The starting design is a 64-residue minibinder against an SCP-2 family sterol carrier protein from Oceanospirillaceae.

Target sequence: MLRGLLKLNAKRYQLKNKKEVLEMSELQSIFTQMEQRFNPSAAEGTDAIFQYEISDAGHWVVTVQDSQCTIAEGDSDEATVTLRMDSATLEDVMSGETDGMQAFMSGQIQADGDIMLATKLAVLFPIA

Starting design: SAKERRLAEIEGTLDYLISELLKAIERYENAPPGSEESKEAKGVIENTLKFIRAYSDEYAKVAQ

Structure prediction before any mutation:
Amino acid sequence: MLRGLLKLNAKRYQLKNKKEVLEMSELQSIFTQMEQRFNPSAAEGTDAIFQYEISDAGHWVVTVQDSQCTIAEGDSDEATVTLRMDSATLEDVMSGETDGMQAFMSGQIQADGDIMLATKLAVLFPIA
Amino acid sequence: SAKERRLAEIEGTLDYLISELLKAIERYENAPPGSEESKEAKGVIENTLKFIRAYSDEYAKVAQ
């Protein structure tokens, strides 16, 4: 009986870790799709570093410079605006299920820095 | 013109944000002090004011 409970608990721990790995992979896919949607024409005259802090997953940096976009995991000391949200909010905004401005006003997204640059995300990375 | 269209867009956004601000103020005034409703309404007020300031500054830049 005790050995059965120990095996069950070990299996639950392994399943939890697998789910967390899949969630990180899904966030990487979201940012990869975001990069693919980048509109260089909308970026003319706009240089910005968007720091994403996804509370239950990780940190990502989206750099827009010279009408080019790069996305990397991590943090930037040079971030022009920092966006804080959970992964569910990120998915909802990137899918178009939640309006970004409404998410900001309700506190689902918190922004620090140049908020007007954050409003340009929709034209820089349009949702198809 | 593109300038006139941008100014009109900013004005429409400001009208929307002011309406949302007034709604959030009413919610805050009607909520029991220290309640979760009061904290949420205060947060909406603060966030909406950040946007109103940002769009007002943008209006001034575009109107130059």
């Amino acid at each position: 009986m005790l050995r059965g409970l120990l095996k069950l608990n070990a299996k639950r721990y392994q399943l939890k870790n697998k789910k967390e790995v899949l969630e990180m992979s899904e966030l990487q896919s979201i940012f990869t799709q975001m990069e693919q949607r980048f509109n260089p024409s909308a970026a003319e005259g706009t240089d910005a570093i968007f720091q994403y802090e996804i509370s239950d997953a990780g940190h990502w940096v989206v750099t827009v410079q010279d009408s080019q976009c790069t996305i990397a995991e991590g943090d930037s000391d040079e971030a022009t605006v920092t966006l804080r949200m959970d992964s569910a909010t990120l998915e909802d905004v990137m899918s178009g299920e939640t309006d970004g401005m409404q998410a900001f006003m309700s506190g689902q997204i918190q922004a620090d820095g140049d908020i007007m640059l954050a409003t340009k995300l929709a034209v820089l990375f349009p949702i198809a | 013109s593109a300038k006139e269209r941008r100014l009109a867009e900013i004005e429409g956004t400001l009208d929307y944000l002011i309406s949302e601000l007034l709604k959030a103020i009413e919610r805050y005034e009607n909520a029991p002090p220290g309640s979760e409703e009061s904290k949420e309404a205060k947060g909406v007020i603060e966030n909406t004011l950040k946007f109103i300031r940002a769009y007002s500054d943008e209006y001034a830049k575009v109107a130059q």

The binder sets two helices against a largely hydrophobic, methionine-rich patch of the target. From helix 1, T13 and Y16 rest on the target's M101, while Y16 and E20 meet M105. On helix 2, N47 hydrogen-bonds to the backbone of the target's F104 and M105, and N47, T48 and F51 pack around M105. F51 also reaches F104 and shares I115 with K50. Farther along, Y55 lies against the target's M101, M116 and T119, and E58 against M116.

All structures and binding effects here are computed rather than measured, and they could be mistaken. Each round mutates the working design, meaning the best one so far.

## Round 1: E58Q

Carrying E58Q, the predicted complex appears far less stable than that of the starting design, so E58 stays. This helix 2 glutamate packs against the target's M116, and the glutamine variant cannot be placed reliably on the target. Glutamine keeps the size but drops the negative charge. The charge may therefore matter, although contact with a neutral methionine does not explain why.

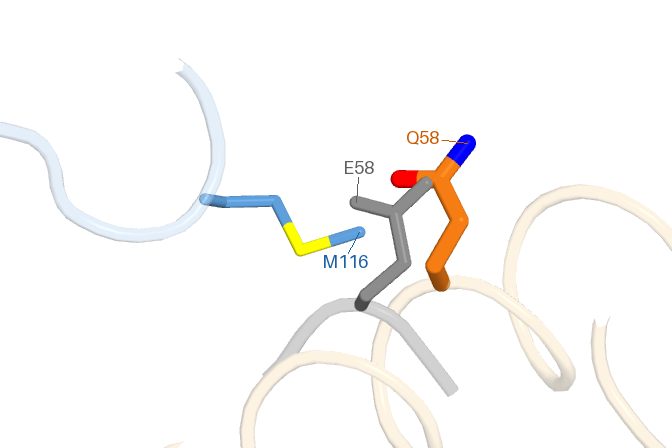
E58Q beside the target's M116, with the old side chain in gray, the new one in orange and target residues in blue. Each close-up shows one of several predicted models, with close polar atoms joined by dashes; some don't hold up in repeat predictions, and the text doesn't count them.

## Round 2: G43I

Of the starting design and the G43I variant, the variant is predicted to bind better, and it becomes the working design. Glycine at this helix 2 position only grazes the target's M105. Isoleucine brushes M105, S106 and G107, while the binder's T13 loses its contact with M101. These touches are light, so some of the gain may come from replacing a flexible glycine within a helix.

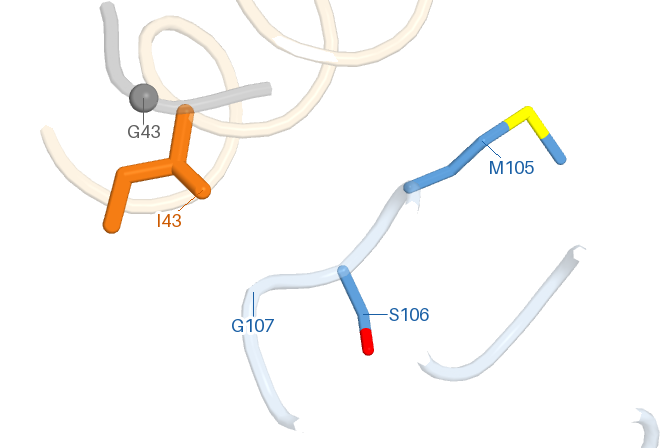
G43I with the target's M105, S106 and G107.

## Round 3: Y55H

Predicted binding deteriorates after Y55H, and the tyrosine is retained. Y55 spans the target's M101, M116 and T119, whereas histidine reaches only M116. The binder's A54 picks up contact with M116, evidently without making up the loss. A smaller, more polar ring probably covers this hydrophobic surface less well.

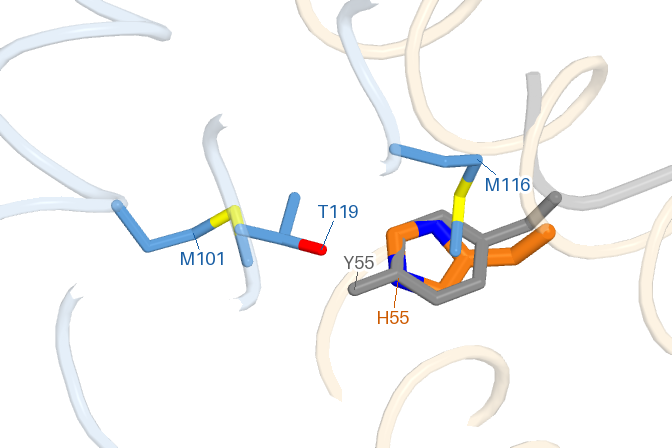
Y55H with the target's M101, M116 and T119.

## Round 4: K61R

With K61R in place, the binder is expected to hold the target about as before, and the working design is unchanged. Neither side chain makes lasting contact with the target from this position near the end of helix 2, and both are positively charged. The binder's K50 comes off the target's I115 at no apparent cost.

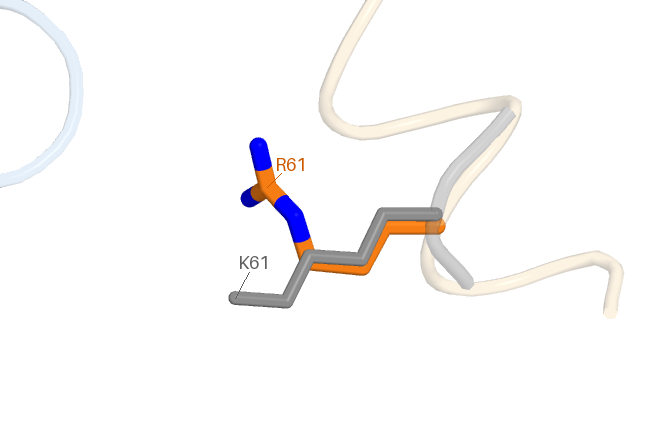
K61R, with no target residue near enough to be drawn.

## Round 5: N47R

The modelled complex carrying N47R looks far less stable than that of the working design, which keeps N47. The asparagine packs against the target's F104 and M105 and hydrogen-bonds to their backbone. With arginine, no dependable binding arrangement emerges. A short, neutral amide suits a close approach to the backbone, and a long, charged side chain probably cannot take its place.

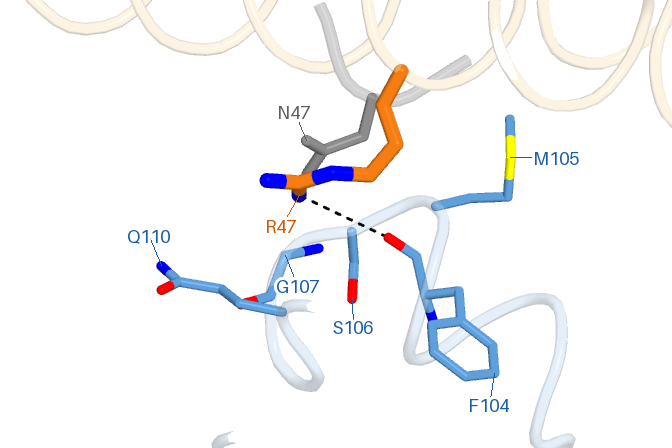
N47R with the target's F104, M105, S106, G107 and Q110.

## Round 6: V44F

Between the working design and the V44F variant, the prediction favors the variant, and F44 is carried forward. Valine on helix 2 only skims the target's M105 and S106, while phenylalanine packs against both. Elsewhere, the binder's E20 gains a hydrogen bond to Q102, and K50 loses its contact with I115. The longer side chain plausibly fills space that valine leaves open.

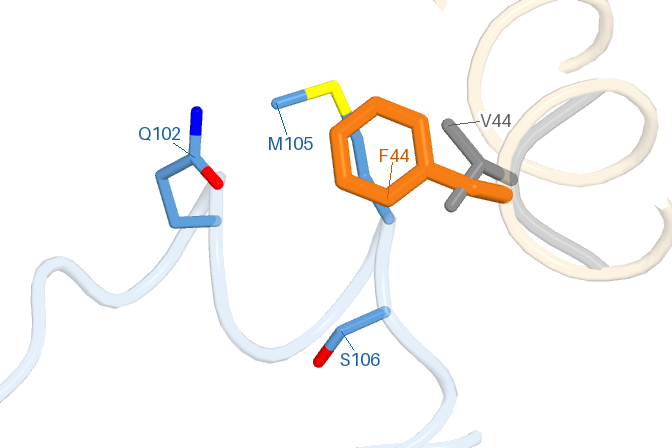
V44F with the target's Q102, M105 and S106.

## Round 7: F51L

Computed binding improves after F51L, so the mutation joins G43I and V44F in the working design. At the center of the helix 2 face, phenylalanine contacts the target's F104, M105, I115 and T119. Leucine keeps F104 and M105 and trades the others for M101. The binder's E20 no longer packs on M105, and N47 loses its hydrogen bond to that residue's backbone. Since the gain comes despite these losses, the smaller, more flexible leucine may simply fit better among the methionines.

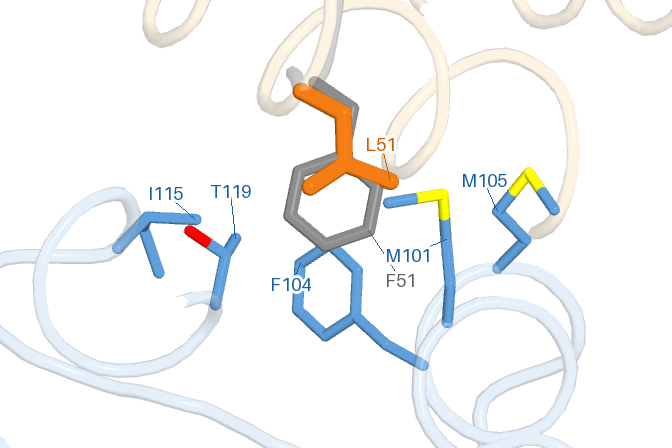
F51L with the target's M101, F104, M105, I115 and T119.

## Round 8: K39R

Once K39R is introduced, the binder is predicted to grip the target much as before, and K39 stays. Neither lysine nor arginine engages the target consistently from this early part of helix 2. Exchanging one positive side chain for another here leaves the interface essentially alone.

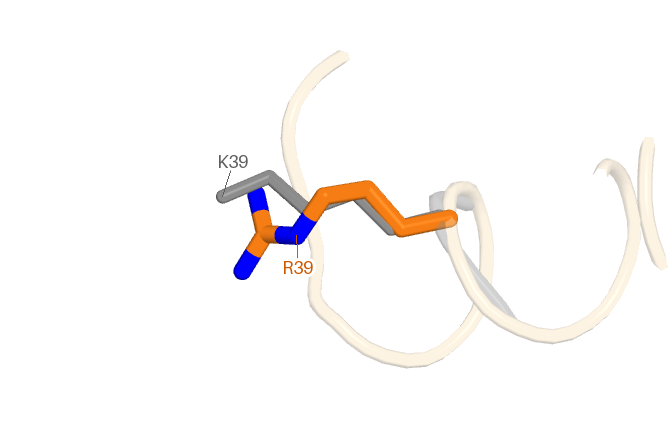
K39R, with no target residue close enough to show.

## Round 9: Y55F

Carrying Y55F, the computed complex appears about as stable as that of the working design, so the mutation is not kept. Phenylalanine covers the target's M101, M116 and T119 just as tyrosine does. Taken with the histidine result, this suggests that the large hydrophobic ring does the work and the hydroxyl is dispensable.

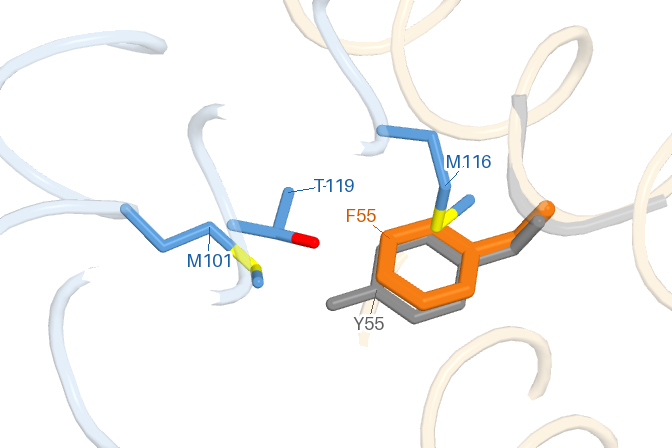
Y55F with the target's M101, M116 and T119.

## Round 10: A54M

Of the working design and the A54M variant, neither is clearly the better predicted binder, and A54 remains. Alanine on helix 2 already meets the target's M116, and methionine extends to I115 as well. The binder's E20 returns to M105, and N47 regains its hydrogen bond to the M105 backbone. The contacts do not explain why these additions bring no benefit.

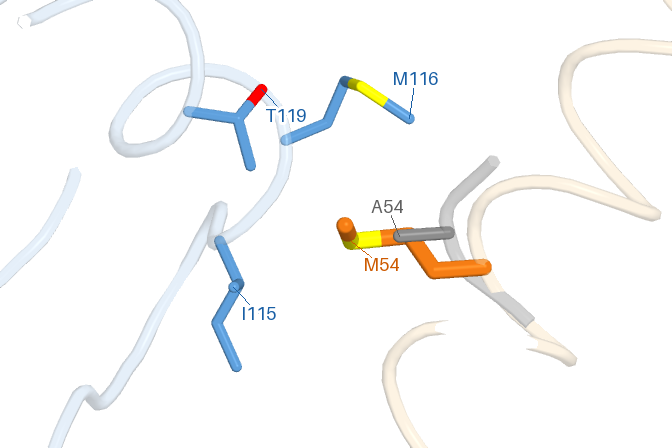
A54M with the target's I115, M116 and T119.

## Round 11: F44K

Predicted binding remains comparable after F44K, and the working design keeps F44. Lysine gives up phenylalanine's contact with the target's S106 but still packs against M105, presumably through the hydrocarbon part of its side chain. Reaching M105 therefore seems to matter more here than having an aromatic ring.

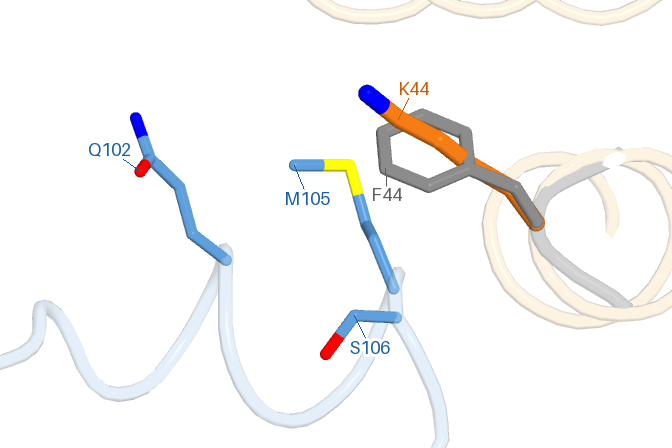
F44K with the target's Q102, M105 and S106.

## Round 12: N47D

With N47D, the binder is expected to hold the target far more loosely, and the mutation is dropped. N47 packs against the target's F104 and M105 and still hydrogen-bonds to the F104 backbone, but the aspartate variant has no trustworthy placement. Aspartate is nearly the same size, yet it cannot donate a hydrogen bond to a backbone carbonyl and brings a charge against nonpolar residues. Together with the arginine result, this points to a need for a compact, neutral donor.

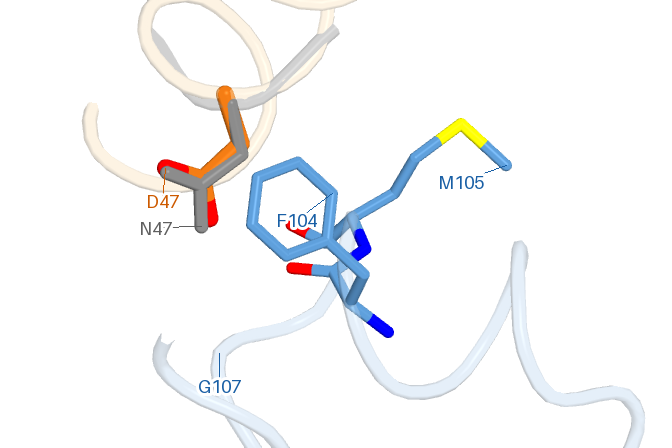
N47D laid onto the earlier design's pose, with the target's F104, M105 and G107.

## Round 13: L17I

The predicted complex with L17I appears as stable as that of the working design, and L17 stays. Leucine on helix 1 only grazes the target's M101 and M105, whereas isoleucine packs against both. The binder's E20 regains M105 and N47 its hydrogen bond to the M105 backbone, but Y16 and T48 lose their contact with that methionine. The gains and losses seem to cancel.

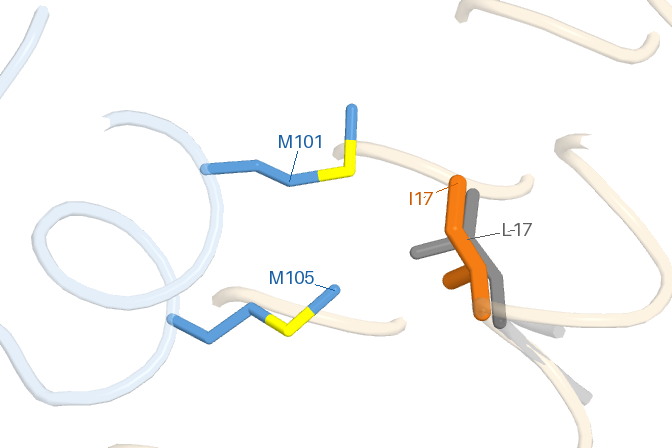
L17I with the target's M101 and M105.

## Round 14: F44Y

Between the working design and the F44Y variant, the prediction has no clear preference, so F44 is retained. Tyrosine preserves the packing against the target's M105 and S106 and adds a hydrogen bond to Q102. That bond may be worth little because both partners could bond to water instead. As with lysine, what seems to count is reaching M105.

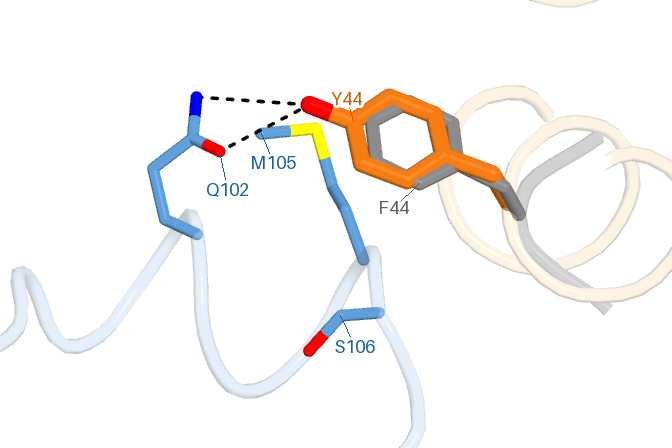
F44Y with the target's Q102, M105 and S106.

## Round 15: E20K

Modelled binding stays comparable after E20K, which is not carried forward. In the working design, this helix 1 glutamate only brushes the target's Q102. Lysine lies against M105 instead, and the binder's Y16 loses a hydrogen bond to Q102. Tolerance of a reversed charge suggests that position 20 is peripheral.

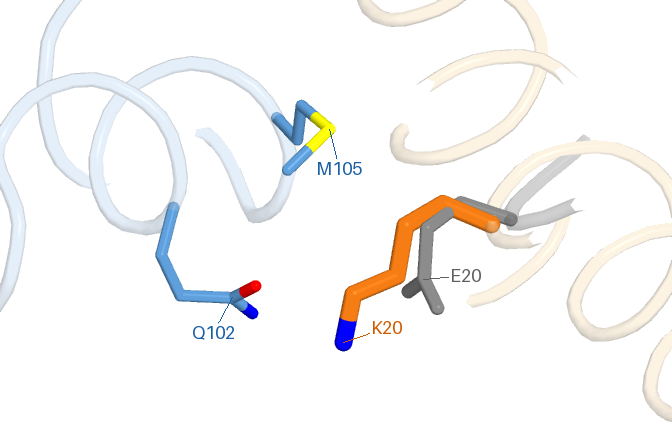
E20K with the target's Q102 and M105.

## Round 16: Y16F

Once Y16F is made, the binder is predicted to hold the target about as before, and Y16 remains. The helix 1 tyrosine packs against the target's M101 and M105 and hydrogen-bonds to Q102, while phenylalanine keeps only the M105 contact. Here too, a bond to Q102 appears optional.

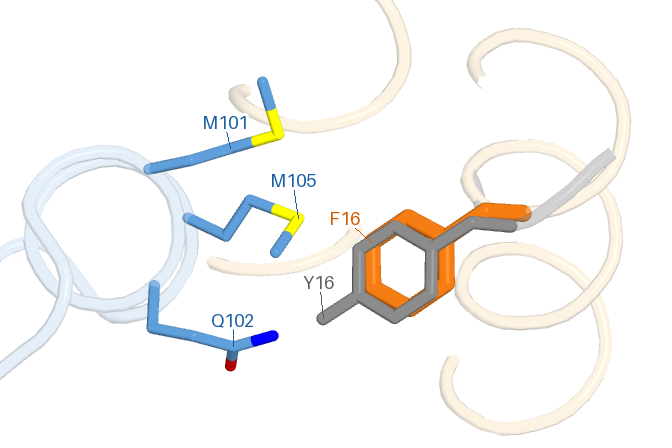
Y16F with the target's M101, Q102 and M105.

## The final design

The best design overall carries G43I/V44F/F51L. It is predicted to bind far better than the starting design, and its interface is modelled with confidence.

Final sequence: SAKERRLAEIEGTLDYLISELLKAIERYENAPPGSEESKEAKIFIENTLKLIRAYSDEYAKVAQ

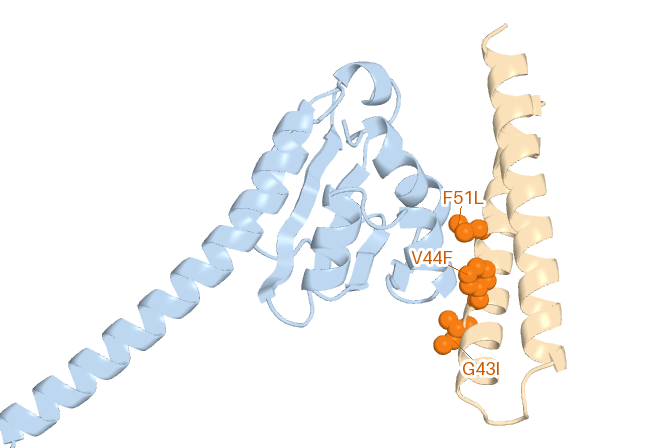
The whole final complex, with the target in pale blue, the binder in pale orange and the side chains that differ from the start as orange spheres.

## What this target wants

The predictions favor a mostly hydrophobic binder face over the target's M101, F104, M105 and M116. The binder's Y16, F44, N47, T48 and L51 surround M105, while A54, Y55 and E58 cover M116.

Binder position 47 does best with asparagine, a short, neutral side chain that can hydrogen-bond to the F104 backbone. The predictions prefer isoleucine to glycine at 43 and leucine to phenylalanine at 51. Position 44 appears to need enough length to pack against M105, which phenylalanine, tyrosine and lysine all supply. Position 55 favors a large hydrophobic ring, either tyrosine or phenylalanine, and 58 favors glutamate for reasons the contacts leave open.

The substitutions tried at binder positions 16, 17, 20, 39, 54 and 61 make little predicted difference, and hydrogen bonds to the target's Q102 seem to add little. The predictions argue against histidine at 55, and most strongly against arginine or aspartate at 47 and glutamine at 58.